# Designing a nanobody against FliG

The target is the flagellar motor switch protein FliG C-terminal domain-containing protein from Escherichia coli.

Target sequence: MILDQMRERDEEVLGQIQDEMYDFFILSRQNEEVRRRLLDEVPMEDWAVALKGTEALLRRSIYAVMPKRQAQQLEAITARLGPVPVSRIEQIRREIMGIARELEEAGEIQLQLFAERTAE

Starting nanobody, numbered sequentially rather than by an antibody scheme: ELQLVESGGGLVQAGGSLTVSCAASGRTRRIGYMAWSRQAPGKERELVAGISYRGSTNYADTVKGRFTISRDNAKNTLYLQMNSLKPEDTAMYYCAATFSLVVPSADDLDYWGQGTQVTVSG

Modelled complex:
């Protein structure tokens, strides 16, 4: 019983740390190759939902790697998007970050999880 | 083009168990949300269970605790384990999918299989 409780707490804490490390907003810190790859993996409709209520820095970082046609598609989808429950927005963000983690585990991308100390 | 093929249906006694599966194939991007729907004769189609790419599940109240949806993303295969089957579970079971990661309803599922018949007797 006590050992099971200690093990359960350790797993809970590890999960919380991983959620903080792989937060959706770290996408603003990723290089262009990573951001472009994620754009290719996720439909524009999901990006429109995921970007609702985000700060301008994150939105600009995602738009910066888009061809004009993709950016126009995303703007059109966003303009027609009605109210979306916060729970759905958060779920889609977690799904996107899950894809990012899968790609990193497969060696296809490398995520920058911490703030860079040098200018790039 | 995404293609979905169900298998594993059949005749089973009330109280029994059955697993149906769905193989996805074709030149496709990552498959997002996947789901099972069913339609009994003379009734409207009912969404039974859904699963997100990461494995977040949702179930109709009529099957909660008895059915388990799962997916194998490496094989592009969807499963439905059905336990404690009842005659009212008799239906054609359809696999459905979309590239969107999360969907609110069956109307948002773009691709559908031909279905596999599950018949529960007794």
């Amino acid at each position: 019983m006590i050992l099971d409780q200690m093990r359960e707490r350790d797993e809970e804490v590890l999960g919380q740390i991983q959620d903080e490390m792989y937060d959706f907003f770290i996408l603003s810190r990723q290089n262009e190759e990573v951001r472009r790859r994620l754009l290719d993996e996720v439909p524009m409709e999901d990006w429109a939902v995921a970007l609702k209520g985000t700060e301008a820095l994150l939105r600009r970082s995602i738009y910066a790697v888009m061809p004009k046609r993709q950016a126009q598609q995303l703007e059109a989808i966003t303009a027609r998007l009605g109210p979306v429950p916060v729970s759905r927005i958060e779920q889609i963000r977690r799904e996107i970050m899950g894809i990012a983690r899968e790609l990193e585990e497969a060696g296809e991308i490398q995520l920058q999880l911490f703030a860079e100390r040098t200018a790039e | 083009e995404l293609q979905l093929v169900e298998s594993g249906g059949g005749l089973v006694q009330a109280g029994g168990s059955l697993t149906v599966s769905c193989a996805a194939s074709g030149r496709t991007r990552r498959i997002g949300y996947m789901a099972w729907s069913r339609q009994a004769p003379g009734k409207e189609r009912e969404l039974v269970a859904g699963i997100s790419y990461r494995g977040s599940t949702n179930y109709a109240d009529t099957v909660k605790g008895r059915f388990t949806i799962s997916r194998d993303n490496a094989k592009n295969t969807l499963y439905l384990q059905m336990n404690s089957l009842k005659p009212e579970d008799t239906a054609m079971y359809y696999c459905a999918a979309t590239f969107s990661l999360v969907v609110p309803s069956a109307d948002d599922l773009d691709y559908w299989g031909q279905g596999t018949q599950v018949t529960v007797s007794g």

All structures and outcomes here are computed predictions, with no confirmation by experiment.

## Variant 1

Say we put asparagine in place of Val102 in the binder's CDR3. Is the prediction a gain, a loss or no real change in binding?

Result: A large loss. Valine rests against the target's Gln91 and Ile92, whereas the variant cannot be placed reliably on the target. Asparagine is similar in size but polar, which suggests that this spot needs a nonpolar group. The starting design remains the template, the best design so far.

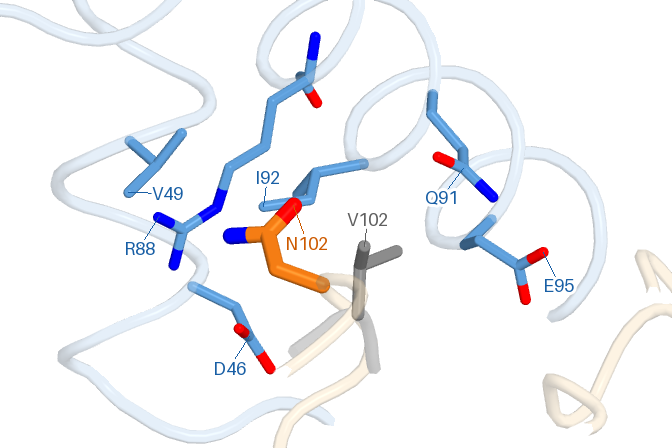
Asparagine (orange) in place of Val102 (gray), overlaid on the template's pose, with target Asp46, Arg88, Gln91, Ile92 and Glu95 in blue. These views use one predicted model apiece and draw its polar contacts as dashes; the discussion ignores those that don't recur across predictions.

## Variant 2

Is the variant with arginine in place of the binder's Ser100, in CDR3, worth pursuing for binding?

Result: Yes, it is predicted to bind better. Serine only grazes the target's Pro43 and Asp46, while the longer arginine lies against its Glu45. Extra reach and a positive charge probably both suit this acidic stretch. Arg100 joins the template.

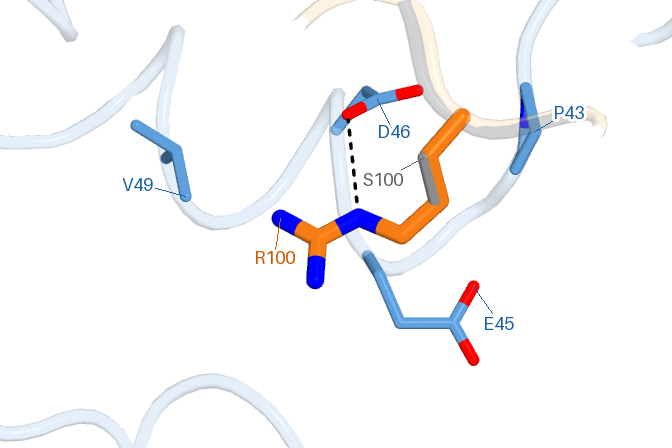
Arginine in place of Ser100, with target Pro43, Glu45, Asp46 and Val49.

## Variant 3

With phenylalanine in place of its CDR2 residue Arg54, does the binder hold the target more or less avidly?

Result: More avidly, the prediction says. Arginine contacts the target's Glu95 and Gly98 but sits near the like charge of target Arg101. Phenylalanine covers the same residues and adds target Ile99, although the backbone hydrogen bond to Glu95 is not seen in this model. Less repulsion and more nonpolar contact plausibly explain the gain. Phe54 is kept.

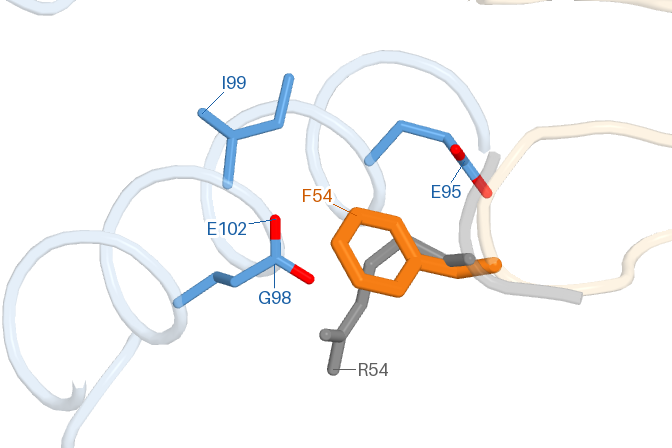
Phenylalanine in place of Arg54, with target Glu95, Gly98, Ile99 and Glu102.

## Variant 4

Do tyrosines in place of the binder's Arg30 (CDR1) and Ser52 (CDR2) bring about stronger binding than the template's?

Result: No, predicted binding weakens. Tyr30 lies against the target's Glu41, Ile99 and Leu103 and hydrogen bonds to its Glu102, but arginine's salt bridges to Glu41 and Glu102 are gone. Tyr52 gives up serine's hydrogen bond to target Glu95 and merely brushes Gln91. Either replacement could be responsible, and neither is kept.

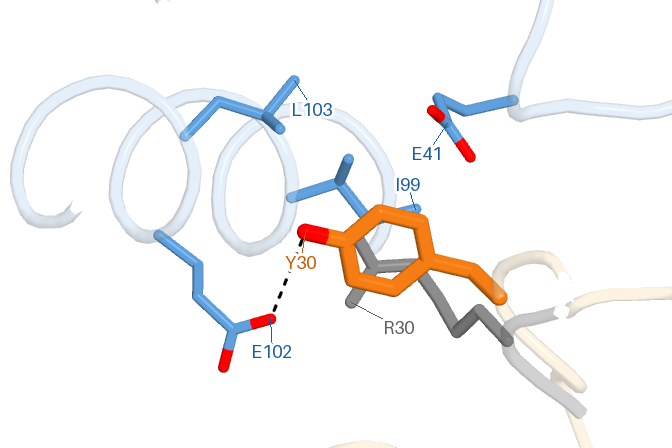
Tyrosine in place of Arg30, with target Glu41, Ile99, Glu102 and Leu103.

## Variant 5

Does phenylalanine in place of Leu101, in the binder's CDR3, weaken binding?

Result: Yes, the predicted loss is large. Leucine nestles among the target's Val42, Asp46, Glu95 and Ile99, with a backbone hydrogen bond to Asp46. The variant has no dependable bound arrangement, perhaps because the rigid ring is too bulky for that space. Leu101 stays.

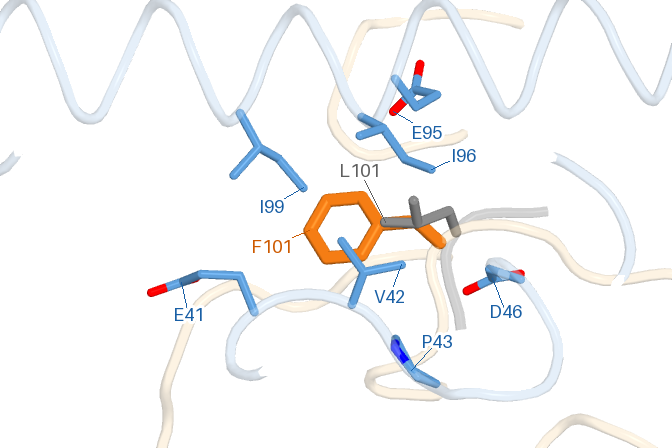
Phenylalanine in place of Leu101, overlaid on the template's pose, with target Val42, Asp46, Glu95, Ile96 and Ile99.

## Variant 6

Say we engineer isoleucine in place of Val102 in the binder's CDR3. Gain, loss or no real change in predicted binding?

Result: Gain. Isoleucine retains valine's contacts with the target's Gln91 and Ile92 and extends to its Arg88 and Glu95. The binder's Pro104 also settles against Arg88. Taken with the asparagine variant, this suggests a surface that favors a branched nonpolar side chain and has room for another carbon. Ile102 enters the template.

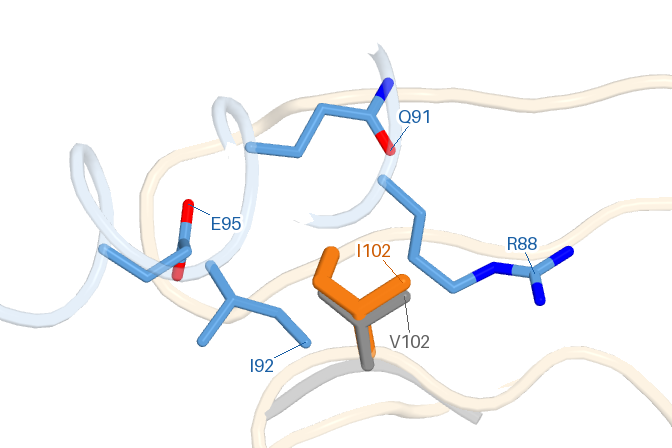
Isoleucine in place of Val102, with target Arg88, Gln91, Ile92 and Glu95.

## Variant 7

Is histidine in place of the binder's Ser52, in CDR2, worth pursuing for binding?

Result: No, it is predicted to bind far worse. Serine hydrogen bonds to the target's Glu95, while histidine only skims that residue and Gln91. Glu95 also loses its contact with binder Ile102 and a backbone hydrogen bond that Phe54 makes in the current template, and binder Pro104 leaves target Arg88. The larger side chain may push the neighboring loops out of position. Ser52 stays.

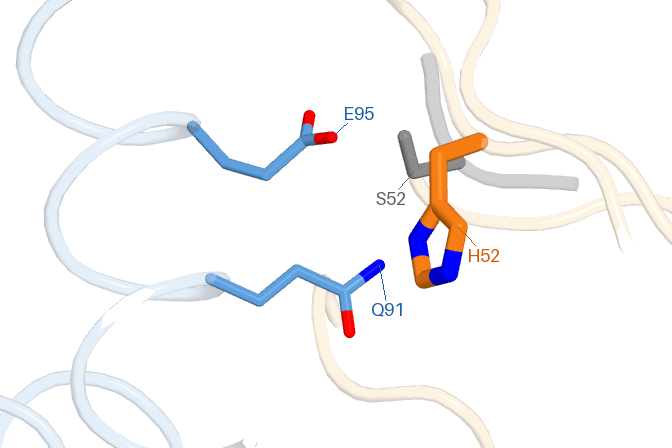
Histidine in place of Ser52, with target Gln91 and Glu95.

## Variant 8

With glutamate in place of its CDR3 residue Pro104, does the binder engage the target more or less avidly?

Result: Much less avidly, by prediction. Glutamate keeps proline's contact with the target's Arg88 and even adds a salt bridge. However, the binder loses the Phe54 backbone bond and Ile102 contact to target Glu95, and its Arg100 leaves target Pro43. Proline's rigidity may maintain a loop shape worth more than the charge pair. The template keeps Pro104.

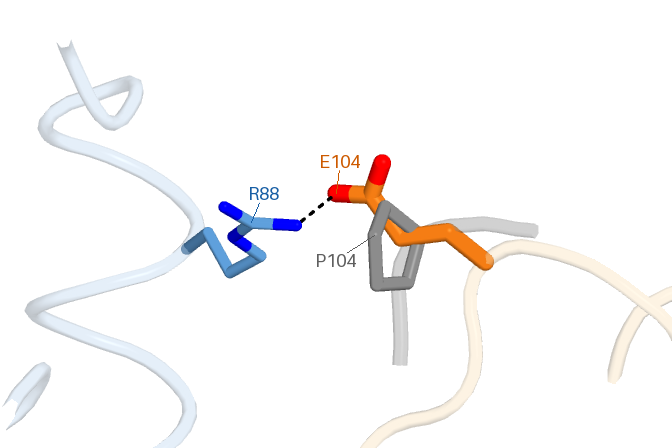
Glutamate in place of Pro104, with target Arg88.

## Variant 9

Does leucine in place of Arg30, in the binder's CDR1, give stronger binding than the template's?

Result: No, modelled binding weakens sharply. Leucine preserves the contact with the target's Ile99 but cannot form arginine's salt bridges to Glu41 and Glu102. New links from binder Arg29 and Arg100 to target Asp40 and Asp46, respectively, do not make up for that. The charge appears to matter here, and Arg30 is retained.

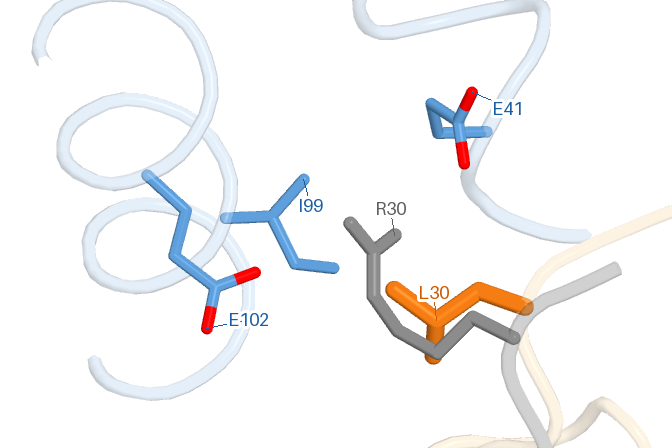
Leucine in place of Arg30, with target Glu41, Ile99 and Glu102.

## Variant 10

Does asparagine in place of the binder's Leu101, in CDR3, weaken binding?

Result: Yes, severely, in the prediction. No trustworthy placement on the target emerges. Asparagine is close to leucine in shape, but its polar amide is probably a poor partner for the target's Val42 and Ile99. Given the phenylalanine variant, this site seems to select for both size and nonpolar character. Leu101 remains.

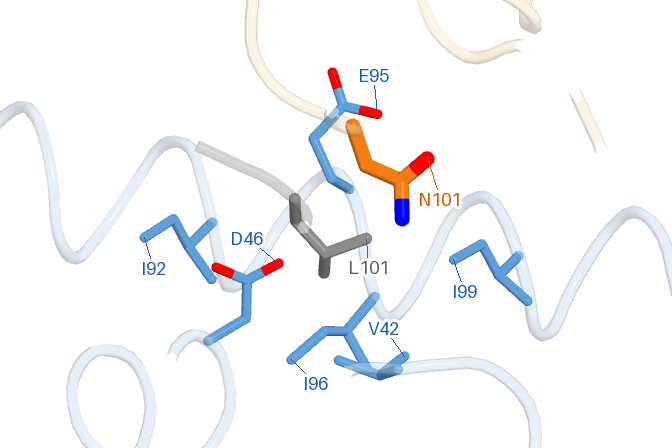
Asparagine in place of Leu101, with target Val42, Asp46, Glu95, Ile96 and Ile99.

## Variant 11

Say we put tyrosine in place of the binder's CDR2 Ser52, this time alone. Gain, loss or no real change in computed binding?

Result: A large loss. Tyrosine leans on the target's Gln91 but forfeits the hydrogen bond to Glu95. The binder's Phe54, Ile102 and Pro104 lose the same contacts as with histidine, supporting the idea that a ring does not fit here. The template is unchanged.

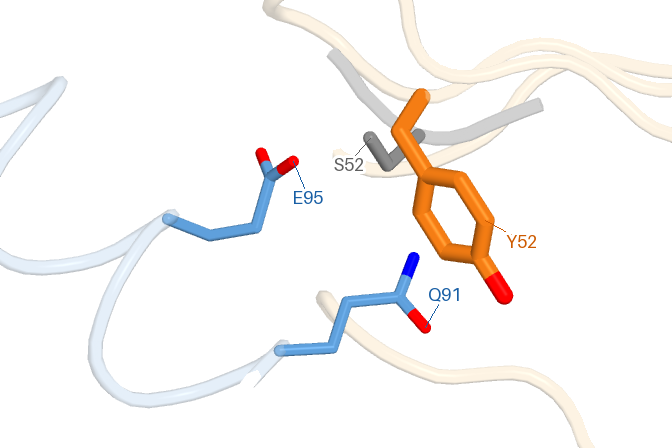
Tyrosine in place of Ser52, with target Gln91 and Glu95.

## Variant 12

Is a variant with arginine in place of Phe99 and glycine in place of Ser105, both in the binder's CDR3, worth pursuing?

Result: Yes, it is expected to bind better. Phenylalanine hardly reaches the target's Pro43 and Asp46, whereas arginine rests on Pro43 and hydrogen bonds to the backbone of target Glu41. Binder Arg100 trades its Pro43 contact for a salt bridge to Asp46, and binder Arg29 bonds to the backbone of target Asp40.

Position 105 makes no lasting contact before or after, though glycine could alter how the loop bends. The credit cannot be divided, and both replacements enter the template.

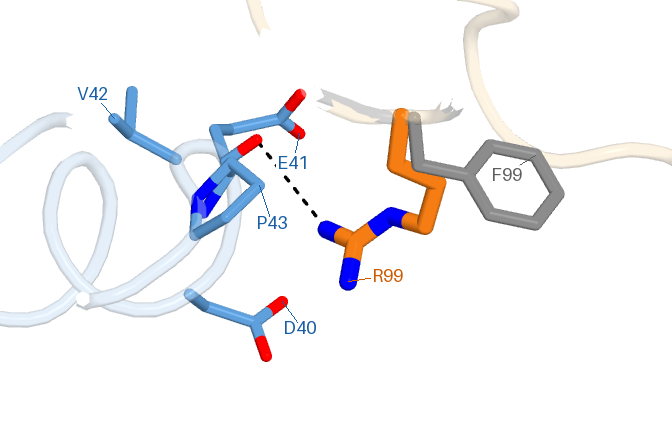
Arginine in place of Phe99, with target Asp40, Glu41, Val42 and Pro43.

## Variant 13

With valine in place of its Tyr53 (CDR2) and glycine in place of its Leu101 (CDR3), does the binder bind more or less avidly?

Result: Far less avidly, according to the prediction, which finds no convincing complex. Valine cannot reproduce tyrosine's side-chain hydrogen bond to the target's Glu102, and glycine leaves nothing to fill the space between target Val42 and Ile99. Earlier variants make the loss of leucine a likely cause, but its share is not isolated. Both replacements are dropped.

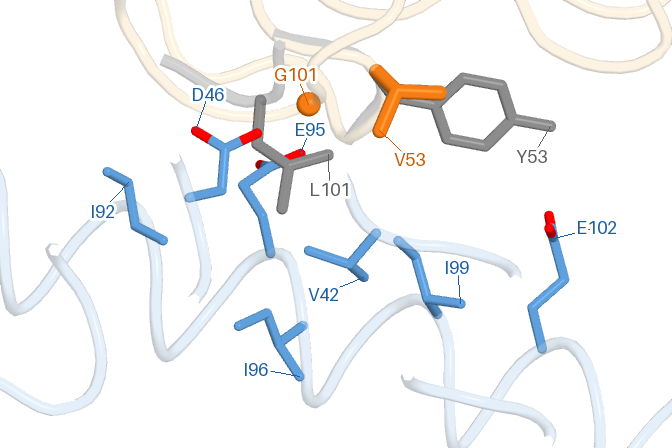
Glycine in place of Leu101 and valine in place of Tyr53, overlaid on the template's pose, with target Val42, Asp46, Glu95, Ile99 and Glu102.

## Variant 14

Does aspartate in place of the binder's Pro104, in CDR3, bring about stronger binding than the template's?

Result: No, predicted binding weakens. Aspartate forms a salt bridge with the target's Arg88, where proline simply rests against it. Meanwhile target Glu95 loses its backbone hydrogen bonds from binder Tyr53 and Phe54 and its close fit with Ser52. As with glutamate, a local charge pair seems to come at a cost elsewhere. Pro104 stays.

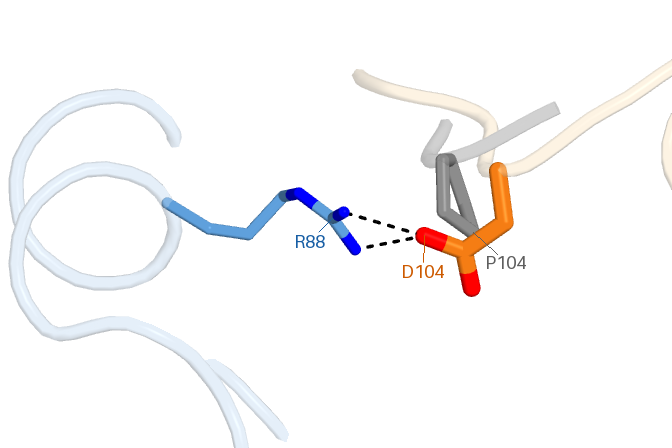
Aspartate in place of Pro104, with target Arg88.

## Variant 15

Now that the template carries Arg99 and Gly105, does leucine in place of its CDR1 Arg30 weaken binding?

Result: Yes, the computed loss is again large. The salt bridges to the target's Glu41 and Glu102 vanish, and this time leucine has no stable contact even with target Ile99. Binder Leu101 also slips off Ile99. The added arginine in CDR3 apparently cannot stand in for Arg30, which is kept.

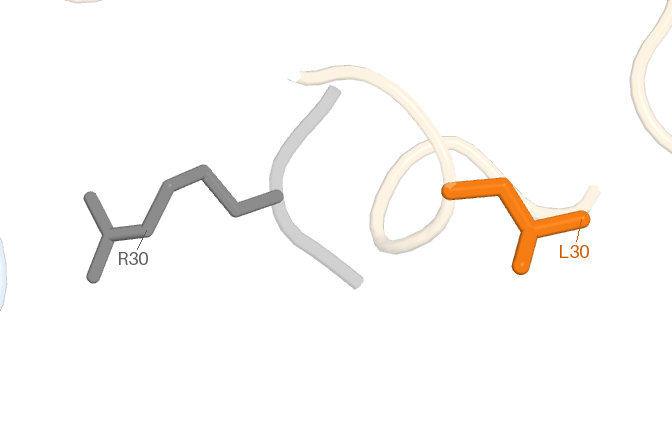
Leucine in place of Arg30, with the template overlaid on the variant's pose and no target residue near enough to draw.

## Variant 16

Say we put serine back in place of Arg100 in the binder's CDR3. Gain, loss or no real change in predicted binding?

Result: A large loss. Serine hydrogen bonds to the target's Asp46 but lacks arginine's salt bridge to it and the contact with target Glu45. Binder Ser52 also fits less closely against target Glu95. The reversal agrees with variant 2 in suggesting that a long, positive side chain suits this patch. Arg100 remains.

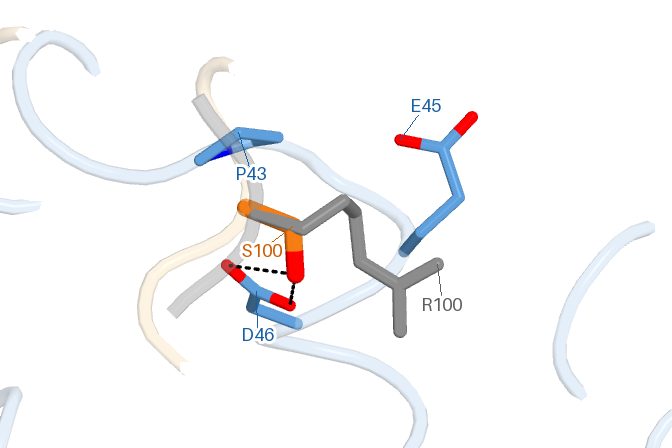
Serine in place of Arg100, with target Pro43, Glu45 and Asp46.

## What this target wants from a binder

The best design is variant 12, which differs from the start by Phe54, Arg99, Arg100, Ile102 and Gly105. It is predicted to bind far better than the starting nanobody, and its interface is modelled with confidence.

Final sequence: ELQLVESGGGLVQAGGSLTVSCAASGRTRRIGYMAWSRQAPGKERELVAGISYFGSTNYADTVKGRFTISRDNAKNTLYLQMNSLKPEDTAMYYCAATRRLIVPGADDLDYWGQGTQVTVSG

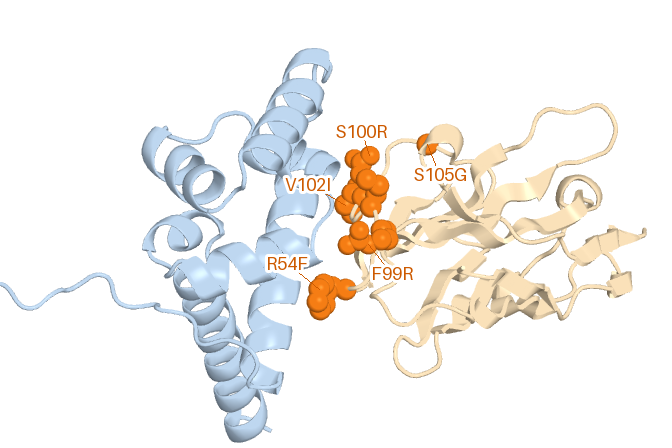
The whole final complex, with the target pale blue, the binder pale orange and the side chains that differ from the start as orange spheres.

The predictions favor well-fitted nonpolar side chains against this largely helical site. On the binder, that means leucine at 101 between target Val42 and Ile99, isoleucine at 102 against target Gln91 and Ile92, and phenylalanine at 54 over target Gly98 and Ile99.

They also favor positive charge facing the target's acidic residues: binder Arg30 pairs with Glu41 and Glu102, and binder Arg100 with Asp46. The binder's Arg99 is favored together with Gly105. Its small Ser52 hydrogen bonds to target Glu95, as do the backbones of Tyr53 and Phe54, while its Pro104 rests on target Arg88.

The predictions argue against rings at binder position 52, phenylalanine or asparagine at 101, asparagine at 102, and removing the charge at 30 or 100. They also disfavor acidic residues at 104, where a new salt bridge comes with lost contacts elsewhere in the interface.